# Minibinder variants against primosomal replication protein N

The target is primosomal replication protein N (PriB) from Gammaproteobacteria, a protein that helps restart stalled DNA replication. Its binding site spans several strands and neighbouring loops, where lysines and arginines lie among aromatic residues.

Target sequence: MEINQLVLSGIVTEIKGLRYTPAGVPHYSFMLEHRSRQEEAGVAREVLCRIKVEARGQDITSQCENLSASDRVVVTGFLSRASYKDTSATQLVLHAQQLELR

Starting minibinder, 80 residues: SPLMYDVRYILVDLVTDDGRRVSPRVEALEPMSTDDVVDAAWDVGDKHFGVGAGYDARVRMFDADDRQIDEISWLYPARQ

Modelled complex:
């Protein structure tokens, strides 16, 4: 069984907003900025990361429609490459399955 | 539409309402889903016209022998 789940909290920054495919499927994307302090090998580390979040389909995009820049959220989803052109899969996108506004 | 296109490259032709046009070739290093094709077109539009711009999109898909194996066209409206 392969596992691919990420839970990440942070602040919504760049909102690209709602789009529709030719088939009418809604897509919503935004940037998530995460800052925290984590422990690694007994040492405290300041953490900063920014990742694109993509929501596809009516259920998850409806949860995004009230987002504004600077909102705090928790996103649960899975990671995939940002582009089919990135065969090394070094740039990643978080595909949102759940979103919680805080 | 097929779940995956076994393409070598796509030609992405975008035309805005005010007549701006871009027609880049995008290499397909792996098979593409319909979502990958749509995402590729959105990325082209965002790069050249900015996020929120509207345009007509025509994407043609080609195999290793330069044969067109499919084509998708749609209108992408400007974000309000």
């Amino acid at each position: 069984m392969e596992i691919n789940q990420l839970v990440l909290s942070g602040i919504v920054t760049e909102i690209k907003g709602l789009r529709y495919t030719p088939a009418g499927v809604p897509h919503y994307s935004f940037m998530l900025e995460h800052r925290s302090r984590q422990e690694e090998a007994g040492v405290a580390r300041e953490v900063l990361c920014r990742i694109k979040v993509e929501a596809r389909g009516q259920d998850i995009t409806s949860q995004c429609e009230n987002l504004s820049a600077s909102d705090r959220v928790v996103v649960t989803g899975f990671l995939s490459r940002a582009s089919y052109k990135d065969t090394s899969a070094t740039q990643l996108v978080l595909h949102a399955q759940q979103l919680e506004l805080r | 539409s097929p779940l995956m296109y076994d393409v070598r490259y796509i030609l992405v032709d975008l035309v805005t309402d005010d007549g701006r046009r871009v027609s880049p070739r995008v290499e397909a290093l792996e098979p593409m889903s319909t979502d990958d094709v749509v995402d590729a077109a959105w990325d082209v539009g965002d790069k050249h016209f900015g996020v929120g711009a509207g345009y007509d999109a025509r994407v043609r898909m080609f195999d290793a022998d330069d044969r067109q194996i499919d084509e998708i066209s749609w209108l992408y409206p400007a974000r309000q």

All structures and outcomes here come from computation, and none has been measured in an assay. Each step edits the parent sequence, meaning the best design so far, and is compared with it. Edits always refer to binder positions.

## Step 1: D46M/W74V

D46M/W74V is predicted to impair binding. In the parent sequence, D46 on helix 1 forms salt bridges with target K16 and R19, while W74 on strand 5 rests against target P22. The variant cannot be placed reliably on the target. Losing either the charge or the broad aromatic ring could be responsible, and the pair does not separate the two. Neither edit is kept.

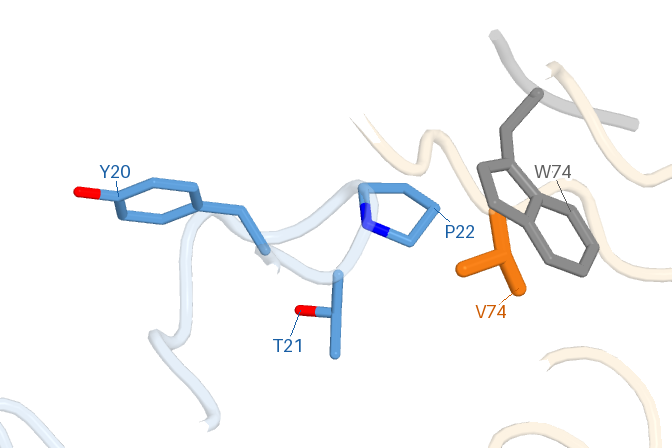
W74V is shown with the old side chain in gray, the new one in orange and target Y20, T21 and P22 in blue. The close-ups each come from a single predicted structure, whose polar contacts are dashed; the discussion ignores those that don't recur across predictions.

## Step 2: E30Q

E30Q leaves predicted binding about the same. This loop residue exchanges a salt bridge with target R81 for a hydrogen bond to the same arginine, and binder V26 loses contact with target K85. A neutral polar partner appears to serve R81 about as well as an acid. The parent sequence retains E30.

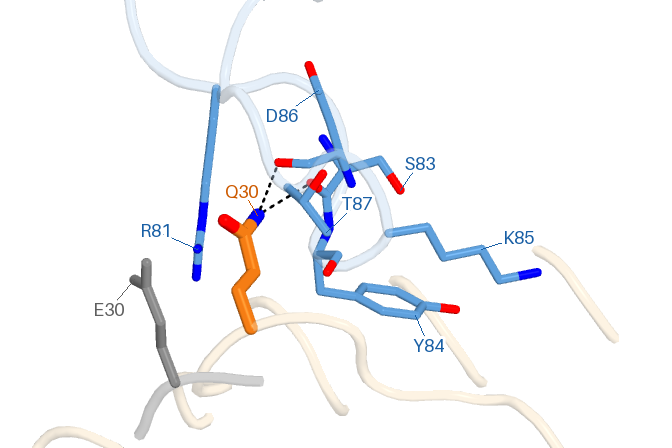
E30Q is shown with target R81 and the stretch from S83 to T87.

## Step 3: E30K/W42Y

Together, E30K and W42Y are predicted to impair binding. Before the edits, E30 pairs with target R81, and W42 on helix 1 lies against target R19, Y20, T21 and H27. Afterwards, the model finds no dependable arrangement for the complex. Lysine may repel R81, and tyrosine may cover the patch less fully than tryptophan, but their shares in the outcome are unknown. Both are dropped.

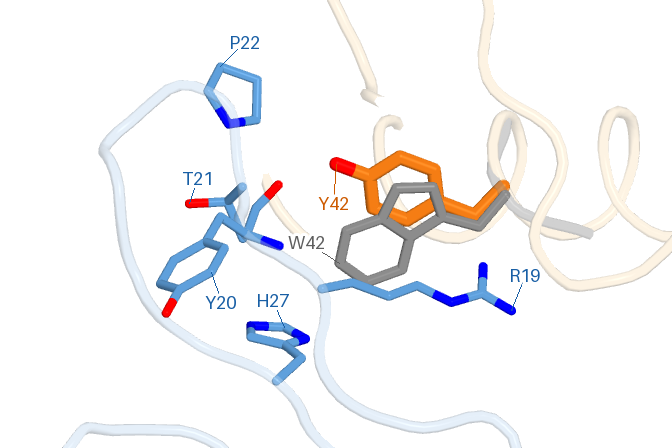
W42Y is overlaid on the parent's pose beside target R19, Y20, T21, P22 and H27.

## Step 4: L29D

With L29D, predicted binding is essentially unchanged. The loop leucine touches target T87, whereas aspartate has no lasting partner. Elsewhere, binder D36 gains a hydrogen bond to target S83 and binder D43 a salt bridge with target K52, while binder V26 loses target K85. These gains and losses may cancel. The edit is not carried forward.

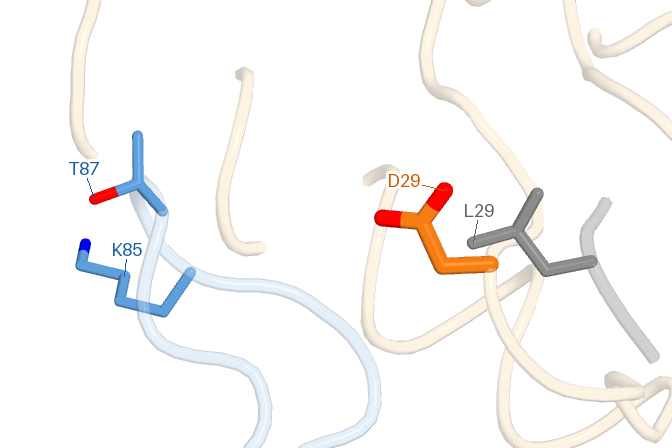
L29D appears alongside target K85 and T87.

## Step 5: Y76E

Y76E is predicted to improve binding greatly. On strand 5, tyrosine lies against target R19 and hydrogen-bonds to it, but glutamate only grazes that residue, so the local contacts do not explain the gain.

The larger change is elsewhere. Binder E27 and L29 form backbone-to-backbone hydrogen bonds with target K85 and S83, respectively. L29 also settles against S83 and leaves target T87, while binder V26 loses contact with K85. A plausible reading is that the binder sits differently, allowing its main chain to pair with this target loop. Y76E joins the parent sequence.

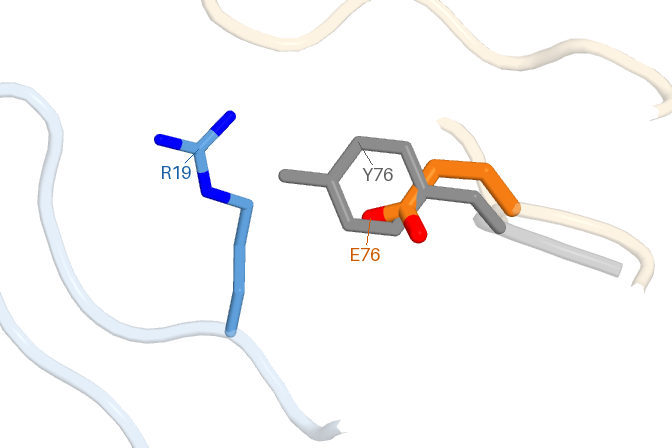
Y76E is shown with target R19.

## Step 6: E27N/M32K

E27N/M32K is predicted to impair binding severely. In the parent sequence, E27 on strand 3 makes a backbone hydrogen bond with target K85, and M32 sits in the loop that follows. The variant has no reliable placement. Asparagine can in principle make the same backbone bond, but it favors strands less, and lysine brings positive charge toward an already basic site. Either could contribute, and both edits are discarded.

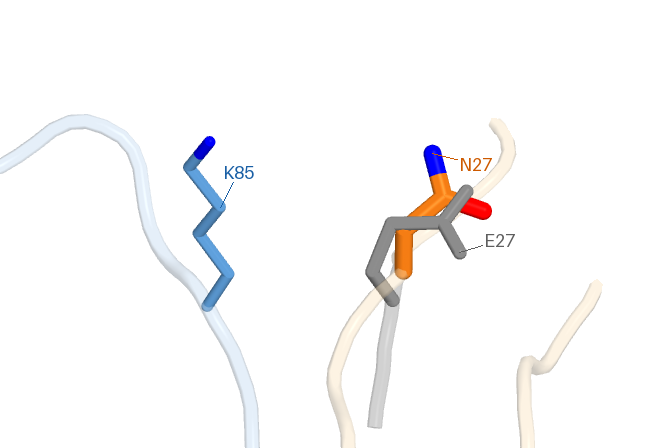
E27N is superimposed on the parent's pose near target K85.

## Step 7: V26D

The prediction for V26D is impaired binding. Valine on strand 3 leans on target Y84. Aspartate hydrogen-bonds to Y84 and lies against target K85, forming a salt bridge. However, both backbone bonds gained in step 5 disappear, along with the packing of binder L29 against target S83. The new polar contacts seem a poor exchange for that main-chain pairing, and the parent sequence stands.

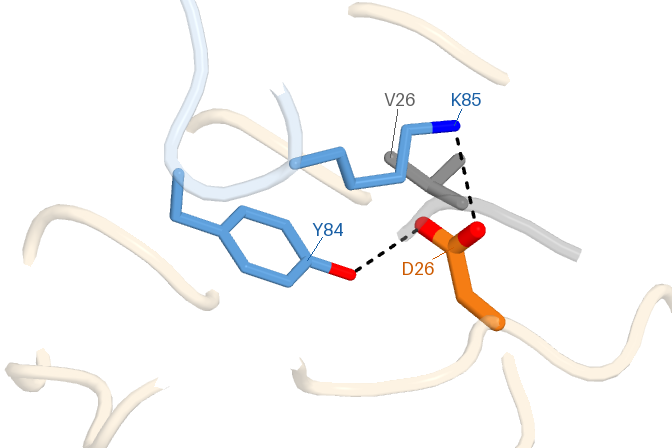
V26D is drawn with target Y84 and K85.

## Step 8: D46Y

D46Y is predicted to impair binding sharply. The aspartate on helix 1 forms salt bridges with target K16 and R19. Tyrosine still touches both and hydrogen-bonds to R19, but cannot balance their charge. This single edit suggests that the position needs an acid more than added surface, which also fits step 1. D46 stays.

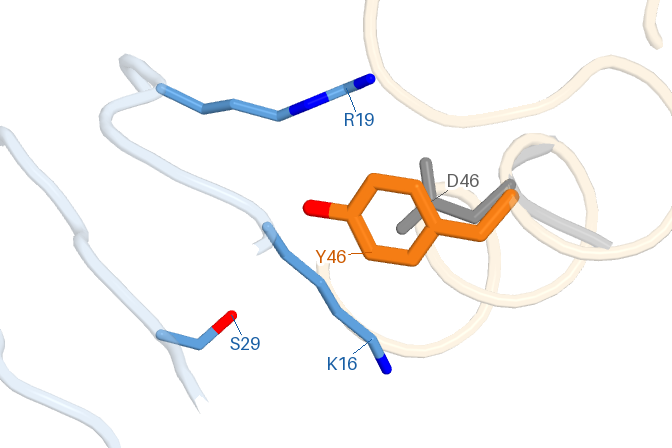
D46Y is shown among target K16, R19 and S29.

## Step 9: I10L/V26L

The pair I10L/V26L is predicted to improve binding. Position 10 on strand 1 has no persistent target contact with either side chain, and L26 lies against target Y84 as valine does. Binder M32 and D36 gain packing against target S83, although D36 loses its hydrogen bond there. Binder D39 leaves Y84, and binder D43 is no longer close to the like-charged target D86.

Leucine may fit the target loop better, or the edit at position 10 may adjust the binder's own packing. Neither can be credited alone, and both enter the parent sequence.

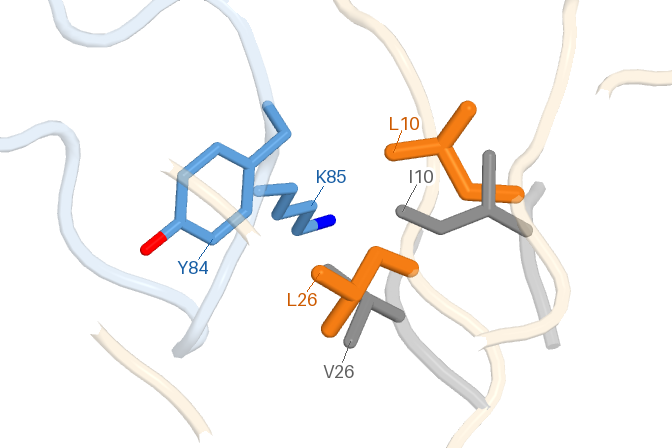
V26L and I10L are shown with target Y84 and K85.

## Step 10: D39V

D39V is predicted to improve binding. On helix 1, aspartate hydrogen-bonds to target H27 and forms a salt bridge with target R56, but also sits close to the negatively charged target E54. Valine only brushes these three residues and target K52, and binder D35 loses contact with R56. Relief of the repulsion from E54 may outweigh the lost polar bonds. The edit is carried forward.

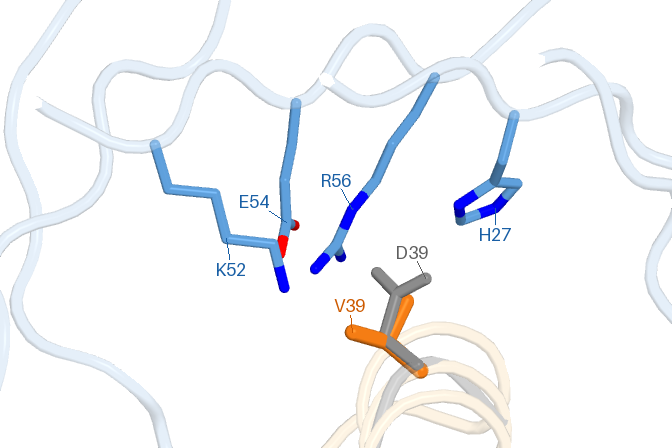
D39V appears with target H27, K52, E54 and R56.

## Step 11: W42H

For W42H, a large impairment of binding is predicted. Tryptophan on helix 1 spans target R19, Y20, T21 and H27, whereas histidine leaves the binder's placement uncertain. The smaller, more polar ring probably cannot cover the same surface. This agrees with step 3, although the tyrosine there comes with another edit. W42 is retained.

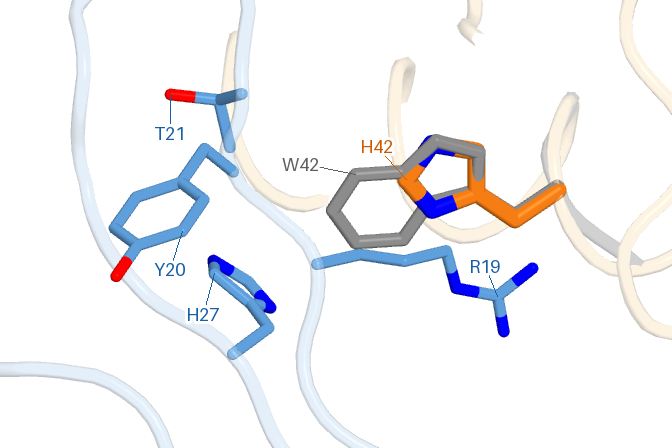
W42H is laid over the parent's pose with target R19, Y20, T21 and H27.

## Step 12: D43Y

D43Y is predicted to impair binding heavily. In the parent sequence, this helix 1 aspartate forms salt bridges with target K16 and K52, and both touches and hydrogen-bonds to target Y84. No trustworthy model of the complex emerges with tyrosine. Lost charge and added bulk are both plausible causes, and the edit is set aside.

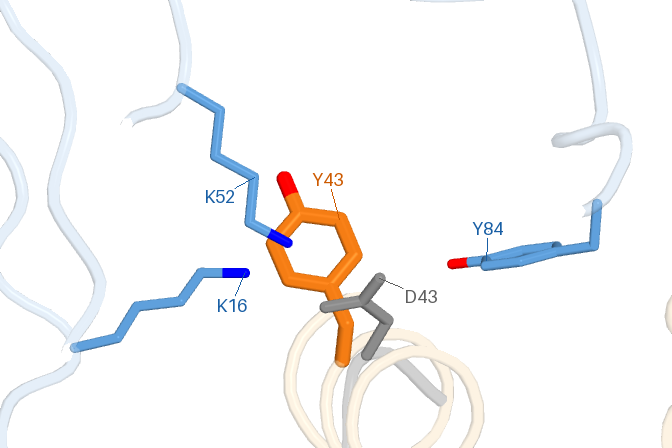
D43Y is overlaid on the parent's pose among target K16, K52 and Y84.

## Step 13: T34E/E76Q

T34E/E76Q makes no clear difference to predicted binding. T34 on helix 1 has no stable target contact, and glutamate there scarcely reaches target A23. At position 76, glutamine skims target R19 just as glutamate does, while binder R79 loses its like-charge contact with R19. The benefit in step 5 may therefore owe more to removing tyrosine than to adding charge, though the accompanying T34E leaves this uncertain. The parent sequence is unchanged.

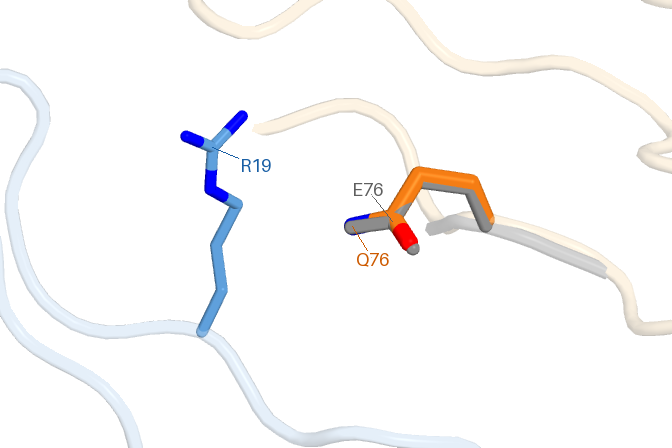
E76Q is drawn beside target R19.

## Step 14: A28I/D35W

A28I/D35W is predicted to impair binding by a wide margin. Loop position 28 makes only glancing contact with target S83 and Y84, before and after. On helix 1, D35 rests against target H27, whereas tryptophan lies against target R56, and binder D36 loses its packing with S83. These modest shifts do not readily explain so large an effect, though extra bulk at either position could disturb the fit. Neither edit is kept.

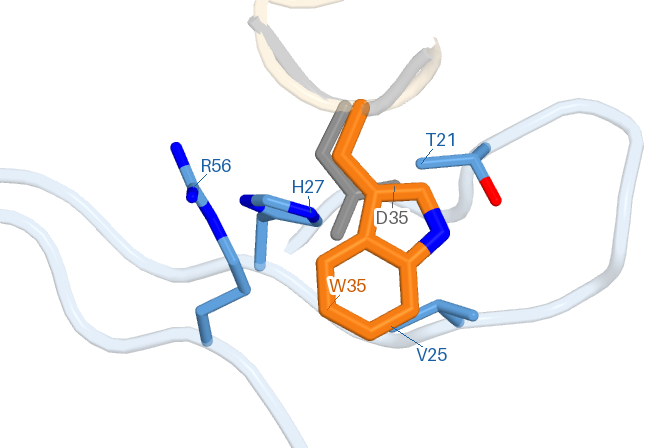
D35W is shown with target T21, V25, H27 and R56.

## Step 15: D43M

Binding is predicted to be impaired by D43M. Methionine touches target Y84 and D86, but gives up the aspartate's salt bridges with target K16 and K52 and its hydrogen bond to Y84. Both replacements at this position remove the charge and fare worse, which points to a need for an acid. The flexible methionine may be easier to accommodate than tyrosine, accounting for its smaller penalty. D43 remains.

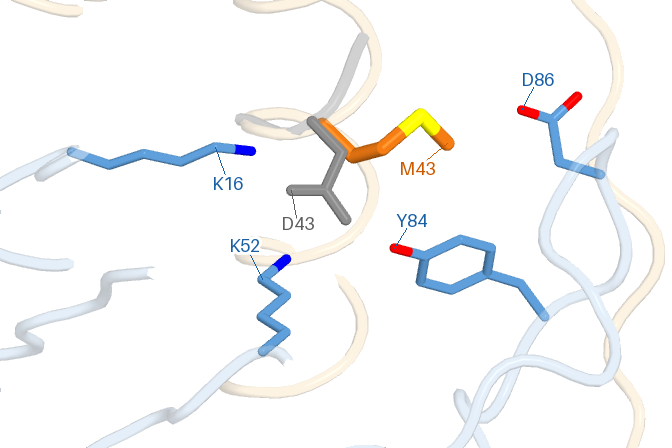
D43M appears among target K16, K52, Y84 and D86.

## Step 16: L29Y/V39Q

Predicted binding holds roughly level with L29Y/V39Q. Like leucine, tyrosine in the loop contacts target R81, S83, Y84 and K85 and pairs with the S83 backbone, although a backbone hydrogen bond to R81 is lost. Q39 lies against target E54, which valine only brushes, without bringing back a negative charge.

Elsewhere, binder E27, D35 and D36 gain contacts with target K85, R56 and S83, respectively, while binder D43 loses its salt bridge with target K16. The changes may offset one another, and the parent sequence is kept.

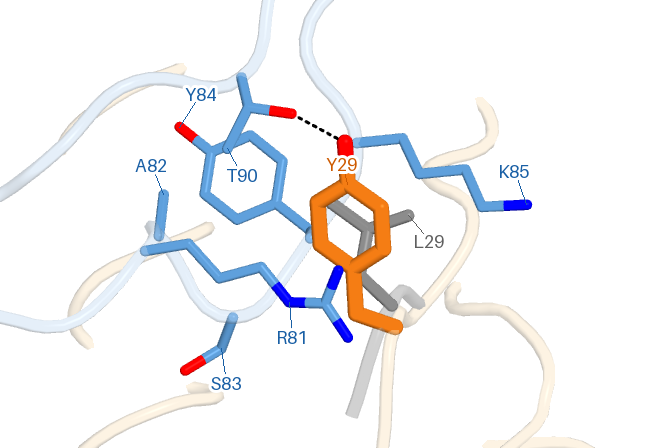
L29Y is shown with target R81 through K85 and T90.

## Final design: I10L/V26L/D39V/Y76E

The highest-ranked variant carries the edits from steps 5, 9 and 10. It is predicted to bind far better than the starting design, and its interface is modelled with confidence.

Final sequence: SPLMYDVRYLLVDLVTDDGRRVSPRLEALEPMSTDDVVVAAWDVGDKHFGVGAGYDARVRMFDADDRQIDEISWLEPARQ

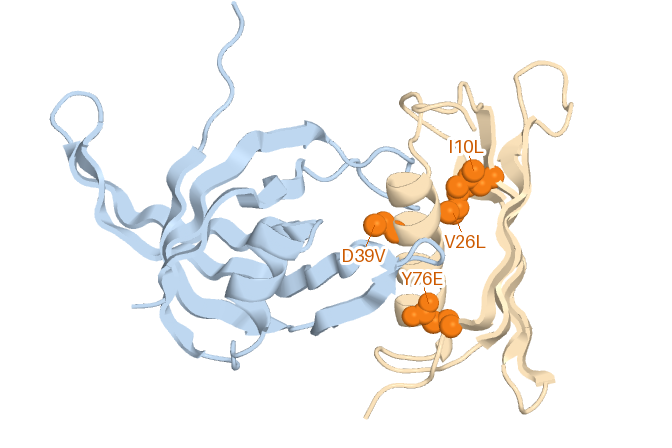
The final complex is shown with the target in pale blue, the binder in pale orange and the side chains changed by I10L/V26L/D39V/Y76E as orange spheres.

## What this target wants from a binder

The predictions favor a helix 1 that presents a large aromatic residue next to well-placed acids. Binder W42 covers target R19, Y20, T21 and H27, while D43 pairs with target K16 and K52, and D46 with target K16 and R19. Every variant that replaces one of these three ranks lower. Around them, binder V38 and W74 provide nonpolar contact with target P22.

A second contact area is the target loop from S83 to K85. Here the predictions favor backbone pairing through binder positions 27 and 29, with a hydrophobic side chain such as leucine at position 26 against target Y84. Side-chain identity appears less critical at position 29, and position 30 accepts either glutamate or glutamine opposite target R81.

Although the site is basic, acids do not suit every position. Binder position 39, near target E54, does better uncharged, and aspartate at position 26 is disfavored despite its salt bridge. The predictions also argue against tyrosine at position 76, where glutamate and probably glutamine serve better, and against the pairs E27N/M32K and A28I/D35W. Above all, they disfavor shrinking the ring at position 42, removing the charge at 43 or 46, or gaining a side-chain contact at the expense of the backbone pairing.